Designing a minibinder against spermidine synthase

The target is spermidine synthase from Campylobacterales, possibly just one domain of it: MANHYLEMLVHVPLSTHKEPQKVLVVTDRKEEIGNELEKQKLFLNLETTFSDSDSFKNLESESFDVAIFESGDLDEVSISHINRILNSNGVVSSSGNFETLKKFSSAFRIAMPYLTFEIEEKSEISILASKFYHPTADINLQRADFIDNCEYYNSDTHTSSFVMPNYIKNQIRDFVRN

The starting design is a 68-residue minibinder: MTEKDEERAKRAIRVLIRKGVLTESTTAEELEAVLRSVFSGNSAMLAVVDEHFDAIDAWFKQLLREAQ

Predicted complex (target, then binder):
């Protein structure tokens, strides 16, 4: 069964970055995320490194363009390492909650939540953090829309996923980074 | 141009035709612009488009005929 959340976790950061080549992935669902990454390879030359929640901290500084984290509760030390490992144009997407977003906002110039909306199942938030590219201003619309075989993701669901109701805006106002 | 690069360009063109992005009314300038947009993150393929565009345009016309 297609996983709408994983489509958004993978394709949002990759469509935000202008020139992604080196991708770091930390996940327990390697096959599923790998299948989503394959959809991007029609237009992009992606080199993917899979790591785990402990080993990724040993990776070289400024060696990745994009990071995708689907792991448990990330602490500030882990997020500091993610920032270090990403180059100056680096983008990361992560599972998590608003406490996770707050931690990202202390280390990244851009830190924004986005929502995978579902009608009959639980809607889930993700975090997009970035050192340079903005997820709604810098999206490559044509590359995003022309990814083959996406069930959920397109440029419209990408950009609309960052739109938040007032009660969320009020809750995150002091730490969200646009 | 390598055989792998040629295969990538043809696959991209087929997908873009299937999605209705490239059609019989697409001009050579429009084809080049679309390809440069979708390959903008792939410097190797941008170089292929720059250096081999006449061949790519010929393949596009052939692939359009095959898609009818």
């Amino acid at each position: 069964m297609a996983n709408h959340y994983l489509e958004m976790l993978v394709h949002v950061p990759l469509s935000t970055h202008k020139e992604p080549q080196k991708v770091l992935v930390v996940t327990d669902r390697k096959e599923e995320i790998g299948n989503e990454l394959e959809k991007q390879k029609l237009f992009l030359n992606l080199e993917t490194t899979f790591s785990d929640s402990d080993s990724f901290k040993n990776l070289e500084s400024e060696s990745f363009d994009v990071a995708i984290f689907e792991s448990g509760d990330l602490d500030e030390v882990s997020i500091s390492h993610i920032n270090r490992i990403l180059n100056s144009n680096g983008v990361v997407s992560s599972s998590g909650n608003f406490e996770t977003l707050k931690k990202f906002s202390s280390a990244f110039r851009i830190a924004m939540p986005y929502l995978t909306f579902e009608i009959e199942e639980k809607s889930e938030i993700s975090i997009l953090a970035s050192k340079f590219y903005h997820p709604t201003a810098d999206i490559n619309l044509q590359r995003a829309d022309f990814i083959d075989n996406c069930e959920y993701y397109n440029s419209d669901t990408h950009t609309s996923s960052f739109v938040m109701p007032n009660y969320i805006k009020n809750q995150i106002r002091d730490f969200v980074r646009n | 141009m390598t055989e792998k690069d040629e295969e990538r360009a043809k696959r991209a063109i087929r997908v873009l035709i299937r999605k209705g992005v490239l059609t019989e009314s697409t001009t050579a300038e429009e084809l080049e612009a679309v390809l440069r947009s979708v390959f903008s993150g792939n410097s190797a393929m941008l170089a292929v488009v720059d250096e081999h565009f006449d061949a790519i345009d010929a393949w596009f016309k052939q692939l359009l005929r095959e898609a009818q």

The site spans two stretches of the target. One runs from Lys41 to Asn45 and includes the hydrophobic Leu42 and Phe43. The other includes Asn140, Gln142, Phe146 and Asp148. The binder meets them with its first two helices and the adjoining loops.

Every structure and effect on binding described here comes from computation, not experiment. Each design is made from, and compared with, the best one so far, called the baseline.

Problem: Is Arg8Val with Val34Gln a neutral change as far as binding goes?

Solution: No, it is predicted to be detrimental. In the starting design, Arg8 on helix 1 hydrogen-bonds to target Asn45, and Val34 on helix 2 grazes target Gln142. The variant cannot be placed reliably on the target, so its contacts are unknown and neither substitution can be singled out. Both are dropped.

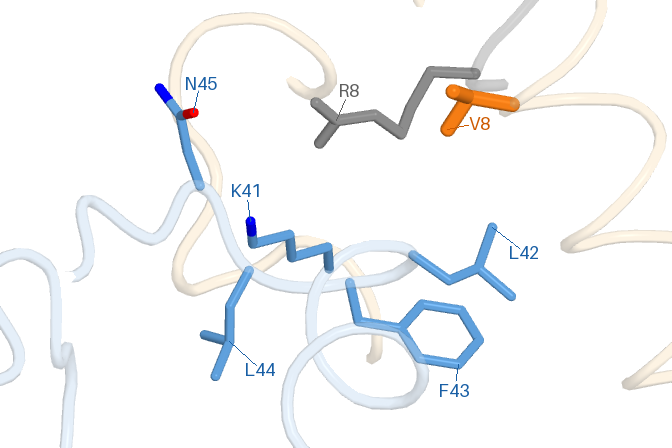
Arg8Val beside target Lys41 to Asn45, with the old side chain in gray, the new one in orange and target residues in blue. These views use one predicted model apiece and draw its polar contacts as dashes; some don't hold up in repeat predictions, and the text doesn't count them.

Problem: What's the likely effect of Val21Gly?

Solution: A large gain in predicted binding. Val21, in the loop after helix 1, rests against target Phe146, which glycine hardly reaches. Binder Val38 also loses its packing there, but binder Arg8 gains hydrogen bonds to the backbone of target Lys41, Leu42 and Leu44. A more flexible loop may let helix 1 settle into a better position. This design becomes the baseline.

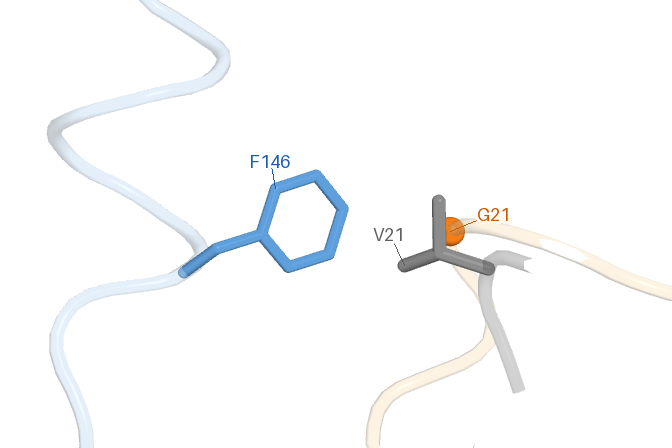
Val21Gly beside target Phe146.

Problem: Does Arg18Lys with Ser37Glu compromise binding relative to the baseline?

Solution: Yes, predicted binding suffers badly. Arg18 on helix 1 forms a salt bridge with target Asp148. The shorter lysine does not, despite its positive charge, and binder Val15 loses contact with that aspartate too. On helix 2, Glu37 keeps the backbone hydrogen bond to target Asn140 but lacks serine's bond to target Gln142. Either loss could matter, and the baseline stays.

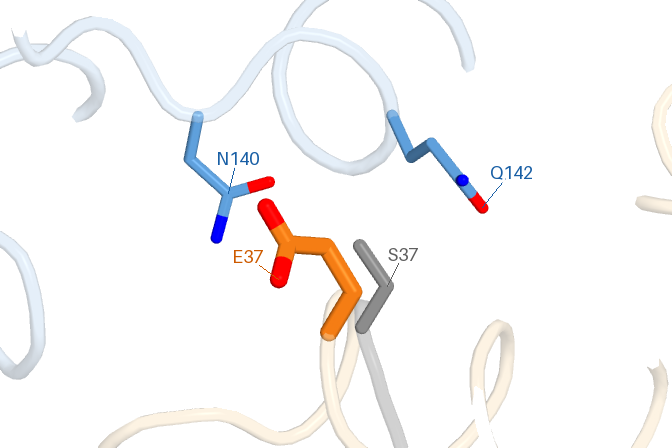
Ser37Glu beside target Asn140 and Gln142.

Problem: Suppose Ser37Gly and Ala44Glu are swapped in. Would that be an upgrade for binding?

Solution: Yes, a predicted upgrade. Binder Gly37 gives up serine's contacts with target Gln142 but keeps the bond to target Asn140, which needs no side chain. On helix 3, Glu44 brushes target Asn45, where alanine has no lasting contact, and binder Arg8 now lies against target Leu42. The credit cannot be divided between the substitutions, and both join Val21Gly in the baseline.

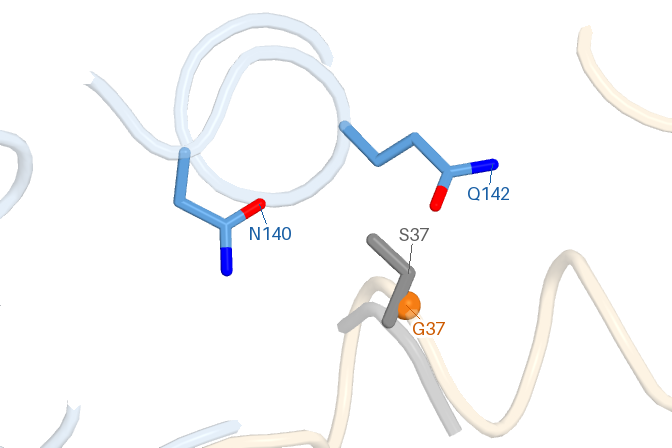
Ser37Gly beside target Asn140 and Gln142.

Problem: For binding to the target, is the Leu16Tyr variant an upgrade or a downgrade?

Solution: A steep downgrade, as modelled. Leu16 on helix 1 makes hydrophobic contact with target Phe146. With tyrosine, no trustworthy arrangement of the complex emerges. A rigid ring with a polar tip may not fit the space leucine fills, though there are no contacts to confirm this. Leucine stays.

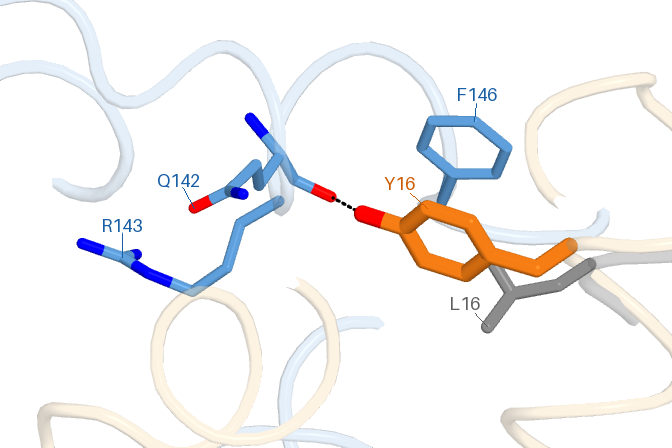
Leu16Tyr beside target Gln142, Arg143 and Phe146.

Problem: Would Gly37Ala with Asn42Leu hurt the binder's grip on the target?

Solution: Yes, it is expected to weaken binding greatly. Asn42, in the binder loop after helix 2, hydrogen-bonds to target Asn45 and the backbone of target Phe43. Leucine lies against the same stretch, but its side chain cannot form those bonds. Binder Arg8 also loses its bond to target Leu44, while binder Ala37 adds contact with target Gln142. The lost hydrogen bonds are a plausible cause, although alanine may contribute. Neither substitution is kept.

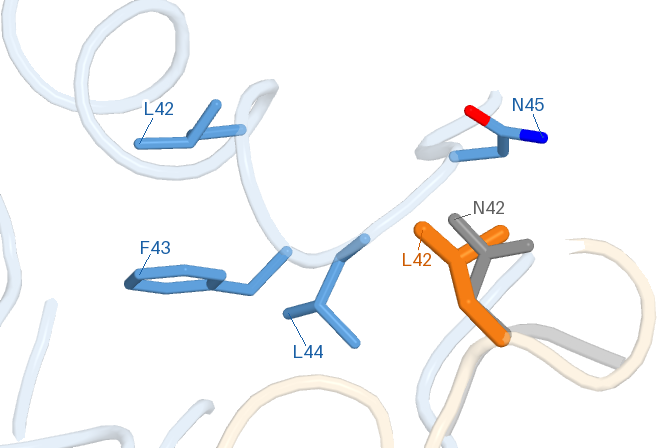
Binder Asn42Leu beside target Leu42, Phe43, Leu44 and Asn45.

Problem: Is Phe39Ala a neutral change for binding?

Solution: No, the computed effect is detrimental. Phe39 on helix 2 sits against target Phe43, and alanine holds no contact with the target. Binder Met45 picks up contact with that ring, and binder Ala12 with target Leu42, but these apparently do not replace the aromatic packing. The baseline keeps Phe39.

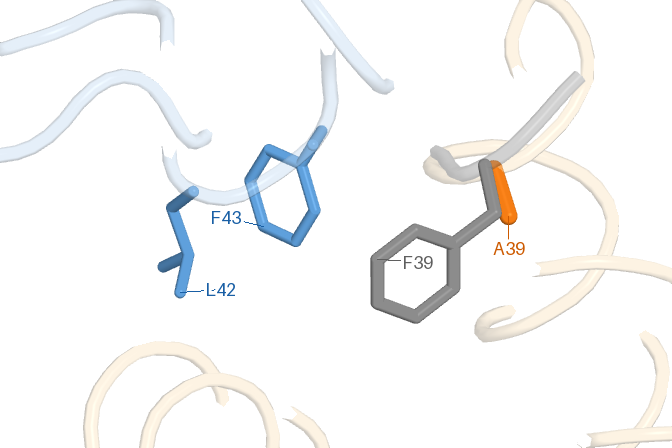
Phe39Ala beside target Leu42 and Phe43.

Problem: What's the likely effect of Glu24Pro?

Solution: No real change in predicted binding. This position lies in the loop between the binder's first two helices, and neither residue engages the target steadily. The loop seems to tolerate both the loss of charge and proline's restricted backbone. The substitution is not carried forward.

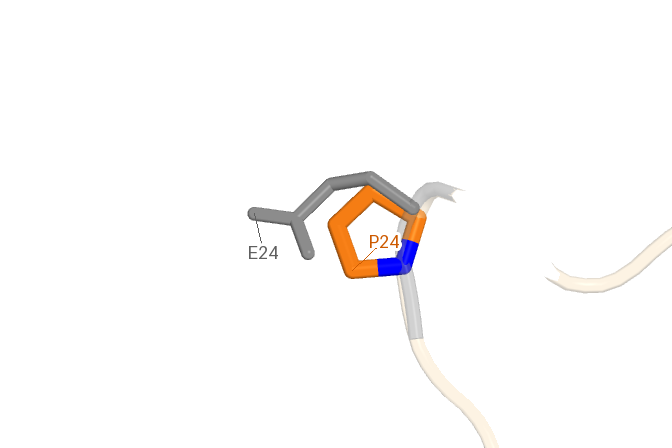
Glu24Pro, with no target residue near enough to be drawn.

Problem: Does Arg8His with Arg18Pro compromise binding relative to the baseline?

Solution: Yes, severely, according to the prediction. Binder His8 keeps a hydrogen bond to the backbone of target Leu42 but loses arginine's bonds to target Lys41, Leu44 and Asn45. Binder Pro18 cannot form the salt bridge to target Asp148 and may distort helix 1. Binder Val15 also parts from target Asp148, and binder Asn42 loses its bond to target Asn45. Both substitutions may do harm, and both are discarded.

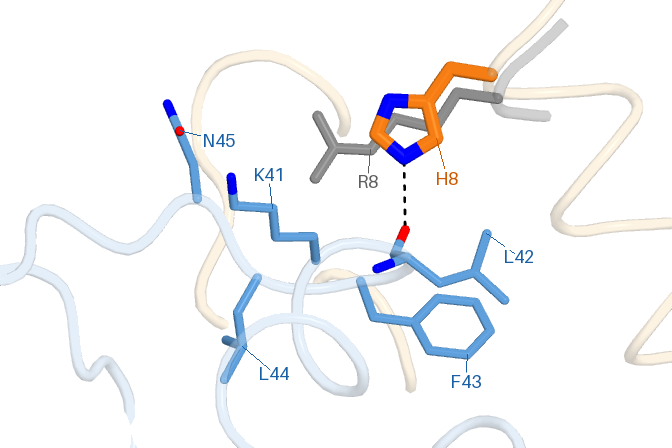
Arg8His beside target Lys41 to Asn45.

Problem: Suppose Arg11Tyr is swapped in. Would that be an upgrade for binding?

Solution: No, a large predicted downgrade. Arg11 on helix 1 leans on target Leu42, and so does tyrosine, but binder Arg8 loses its packing against that leucine. The ring may disturb its neighbor one helical turn away, although so small a change in contacts does not fully explain the result. Arg11 stays.

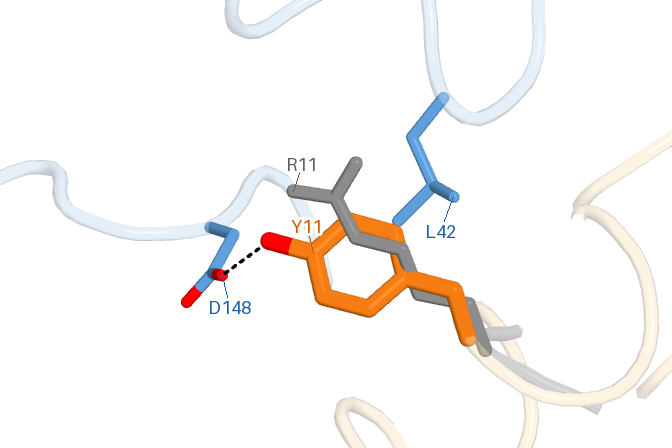
Arg11Tyr beside target Leu42 and Asp148.

Problem: For binding to the target, is Ala12Tyr with Phe39Tyr an upgrade or a downgrade?

Solution: A major downgrade is predicted. Ala12 on helix 1 only skims target Leu42 and Phe43, and binder Phe39 rests on the latter. The variant has no dependable modelled placement. Added bulk and hydroxyl groups might crowd this hydrophobic patch, but the two effects cannot be separated. The baseline is unchanged.

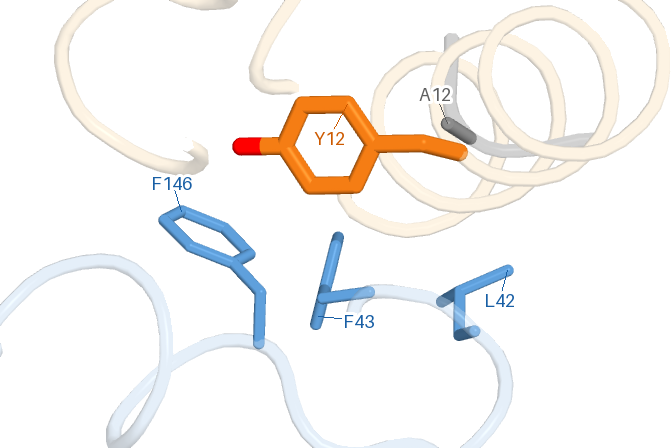
Ala12Tyr beside target Leu42, Phe43 and Phe146.

Problem: Would Ala12Trp with Ser40His hurt the binder's grip on the target?

Solution: Yes, computed binding is much weaker. Binder Trp12 presses against target Leu42 and Phe43 and hydrogen-bonds to the leucine's backbone, while binder Lys19 gains bonds to the backbone of target Asp145 and Ile147. However, binder Arg8 and Arg11 lose their packing against target Leu42, and binder Asn42 loses its bond to target Phe43. In the loop after helix 2, His40 lacks serine's bond to target Asn140. The new contacts seem to come at the cost of more useful ones, and neither substitution is kept.

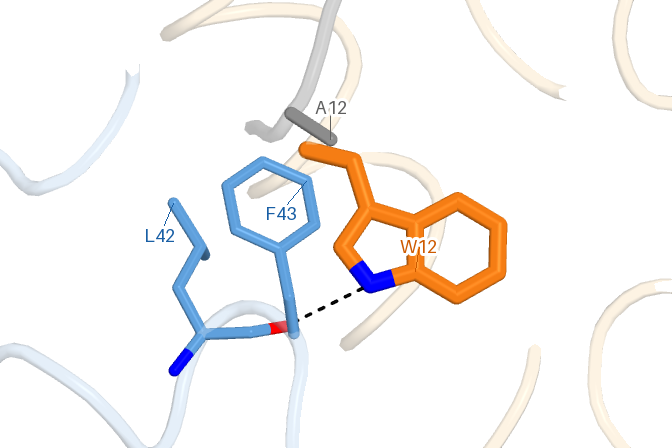
Ala12Trp beside target Leu42 and Phe43.

Problem: Is Arg18Met a neutral change as far as binding goes?

Solution: No, it is predicted to be highly detrimental. Methionine is long but uncharged, and the salt bridge to target Asp148 disappears. Binder Arg11 pairs with that aspartate instead, yet binder Val15 loses contact with it and binder Arg8 loses its packing against target Leu42. Binder Ser40 trades its bond to target Asn140 for bonds to target Lys18 and Arg143. This lone substitution suggests that Arg18 helps hold the wider interface in register. Arginine stays.

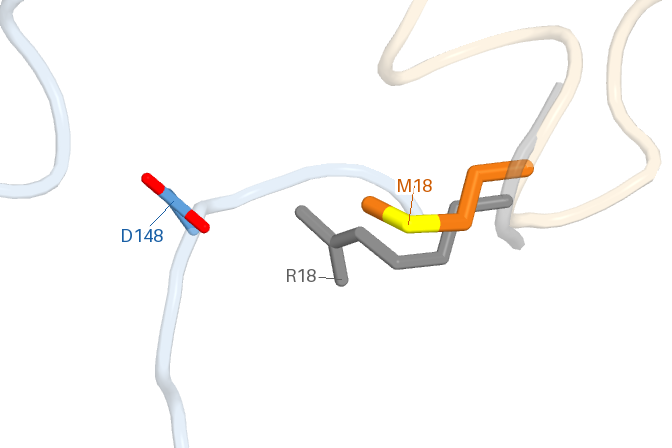
Arg18Met beside target Asp148.

Problem: What's the likely effect of Val34Thr?

Solution: Binding is expected to stay about the same. Valine and threonine have similar branched shapes, and from helix 2 each makes only glancing contact with target Gln142. A hydroxyl at this edge of the interface appears to matter little. The baseline keeps valine.

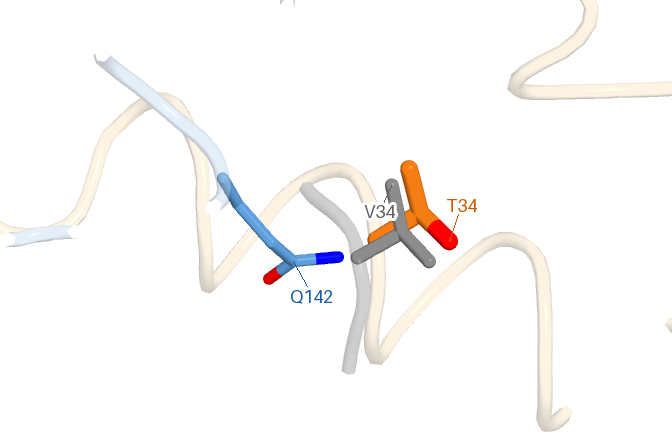
Val34Thr beside target Gln142.

Problem: Does Arg18Tyr with Gly37Ala compromise binding relative to the baseline?

Solution: Yes, modelled binding falls sharply. Binder Tyr18 offers nothing in place of the salt bridge to target Asp148. As with methionine, binder Arg8 and Val15 lose packing, and binder Ser40 loses its bond to target Asn140. New contacts, including binder Ala37 against target Gln142, do not make up the difference. The resemblance points to the missing arginine, without clearing alanine. Both substitutions are dropped.

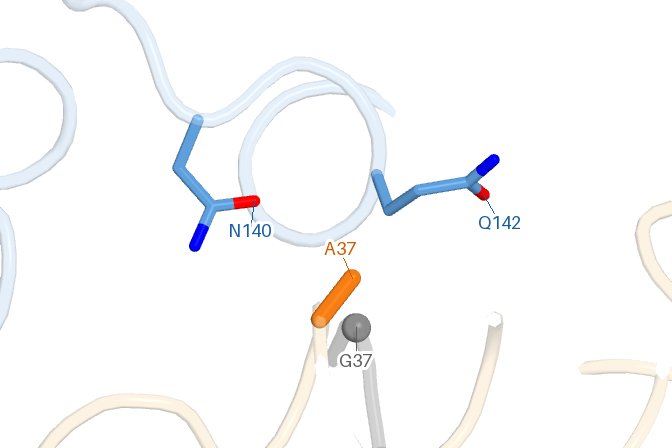
Gly37Ala beside target Asn140 and Gln142.

The best design overall carries Val21Gly, Ser37Gly and Ala44Glu. Its interface is modelled with confidence, and it is predicted to bind far better than the starting design.

Its sequence is: MTEKDEERAKRAIRVLIRKGGLTESTTAEELEAVLRGVFSGNSEMLAVVDEHFDAIDAWFKQLLREAQ

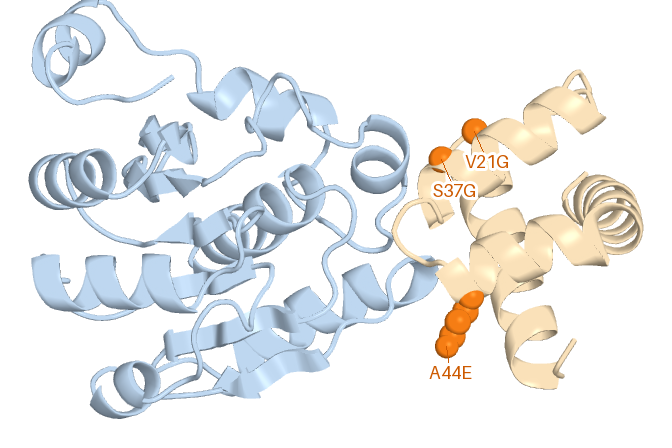
The whole final complex, with the target in pale blue, the binder in pale orange and side chains that differ from the start as orange spheres.

The predictions favor a binder with hydrophobic contacts flanked by polar anchors. Binder position 8 suits arginine, whose long side chain donates hydrogen bonds along target Lys41 to Asn45. Position 18 suits arginine paired with target Asp148, as every design replacing it fares far worse. Between them, binder Arg11 and Val15 cover target Leu42, while binder Leu16, Lys19, Val38 and the aromatic Phe39 supply nonpolar surface for target Phe43 and Phe146. Short polar side chains, Ser40 and Asn42, tie the binder's loop to target Asn140, Asn45 and the Phe43 backbone.

The predictions also favor glycine at binder position 21, and glycine at 37 together with glutamate at 44, while positions 24 and 34 tolerate the substitutions tried. They disfavor tyrosine at 11 or 16 and trimming Phe39 to alanine. On the weaker evidence of paired substitutions, they also argue against large aromatic residues at 12 and against giving up the hydrogen bonds at 8, 40 and 42.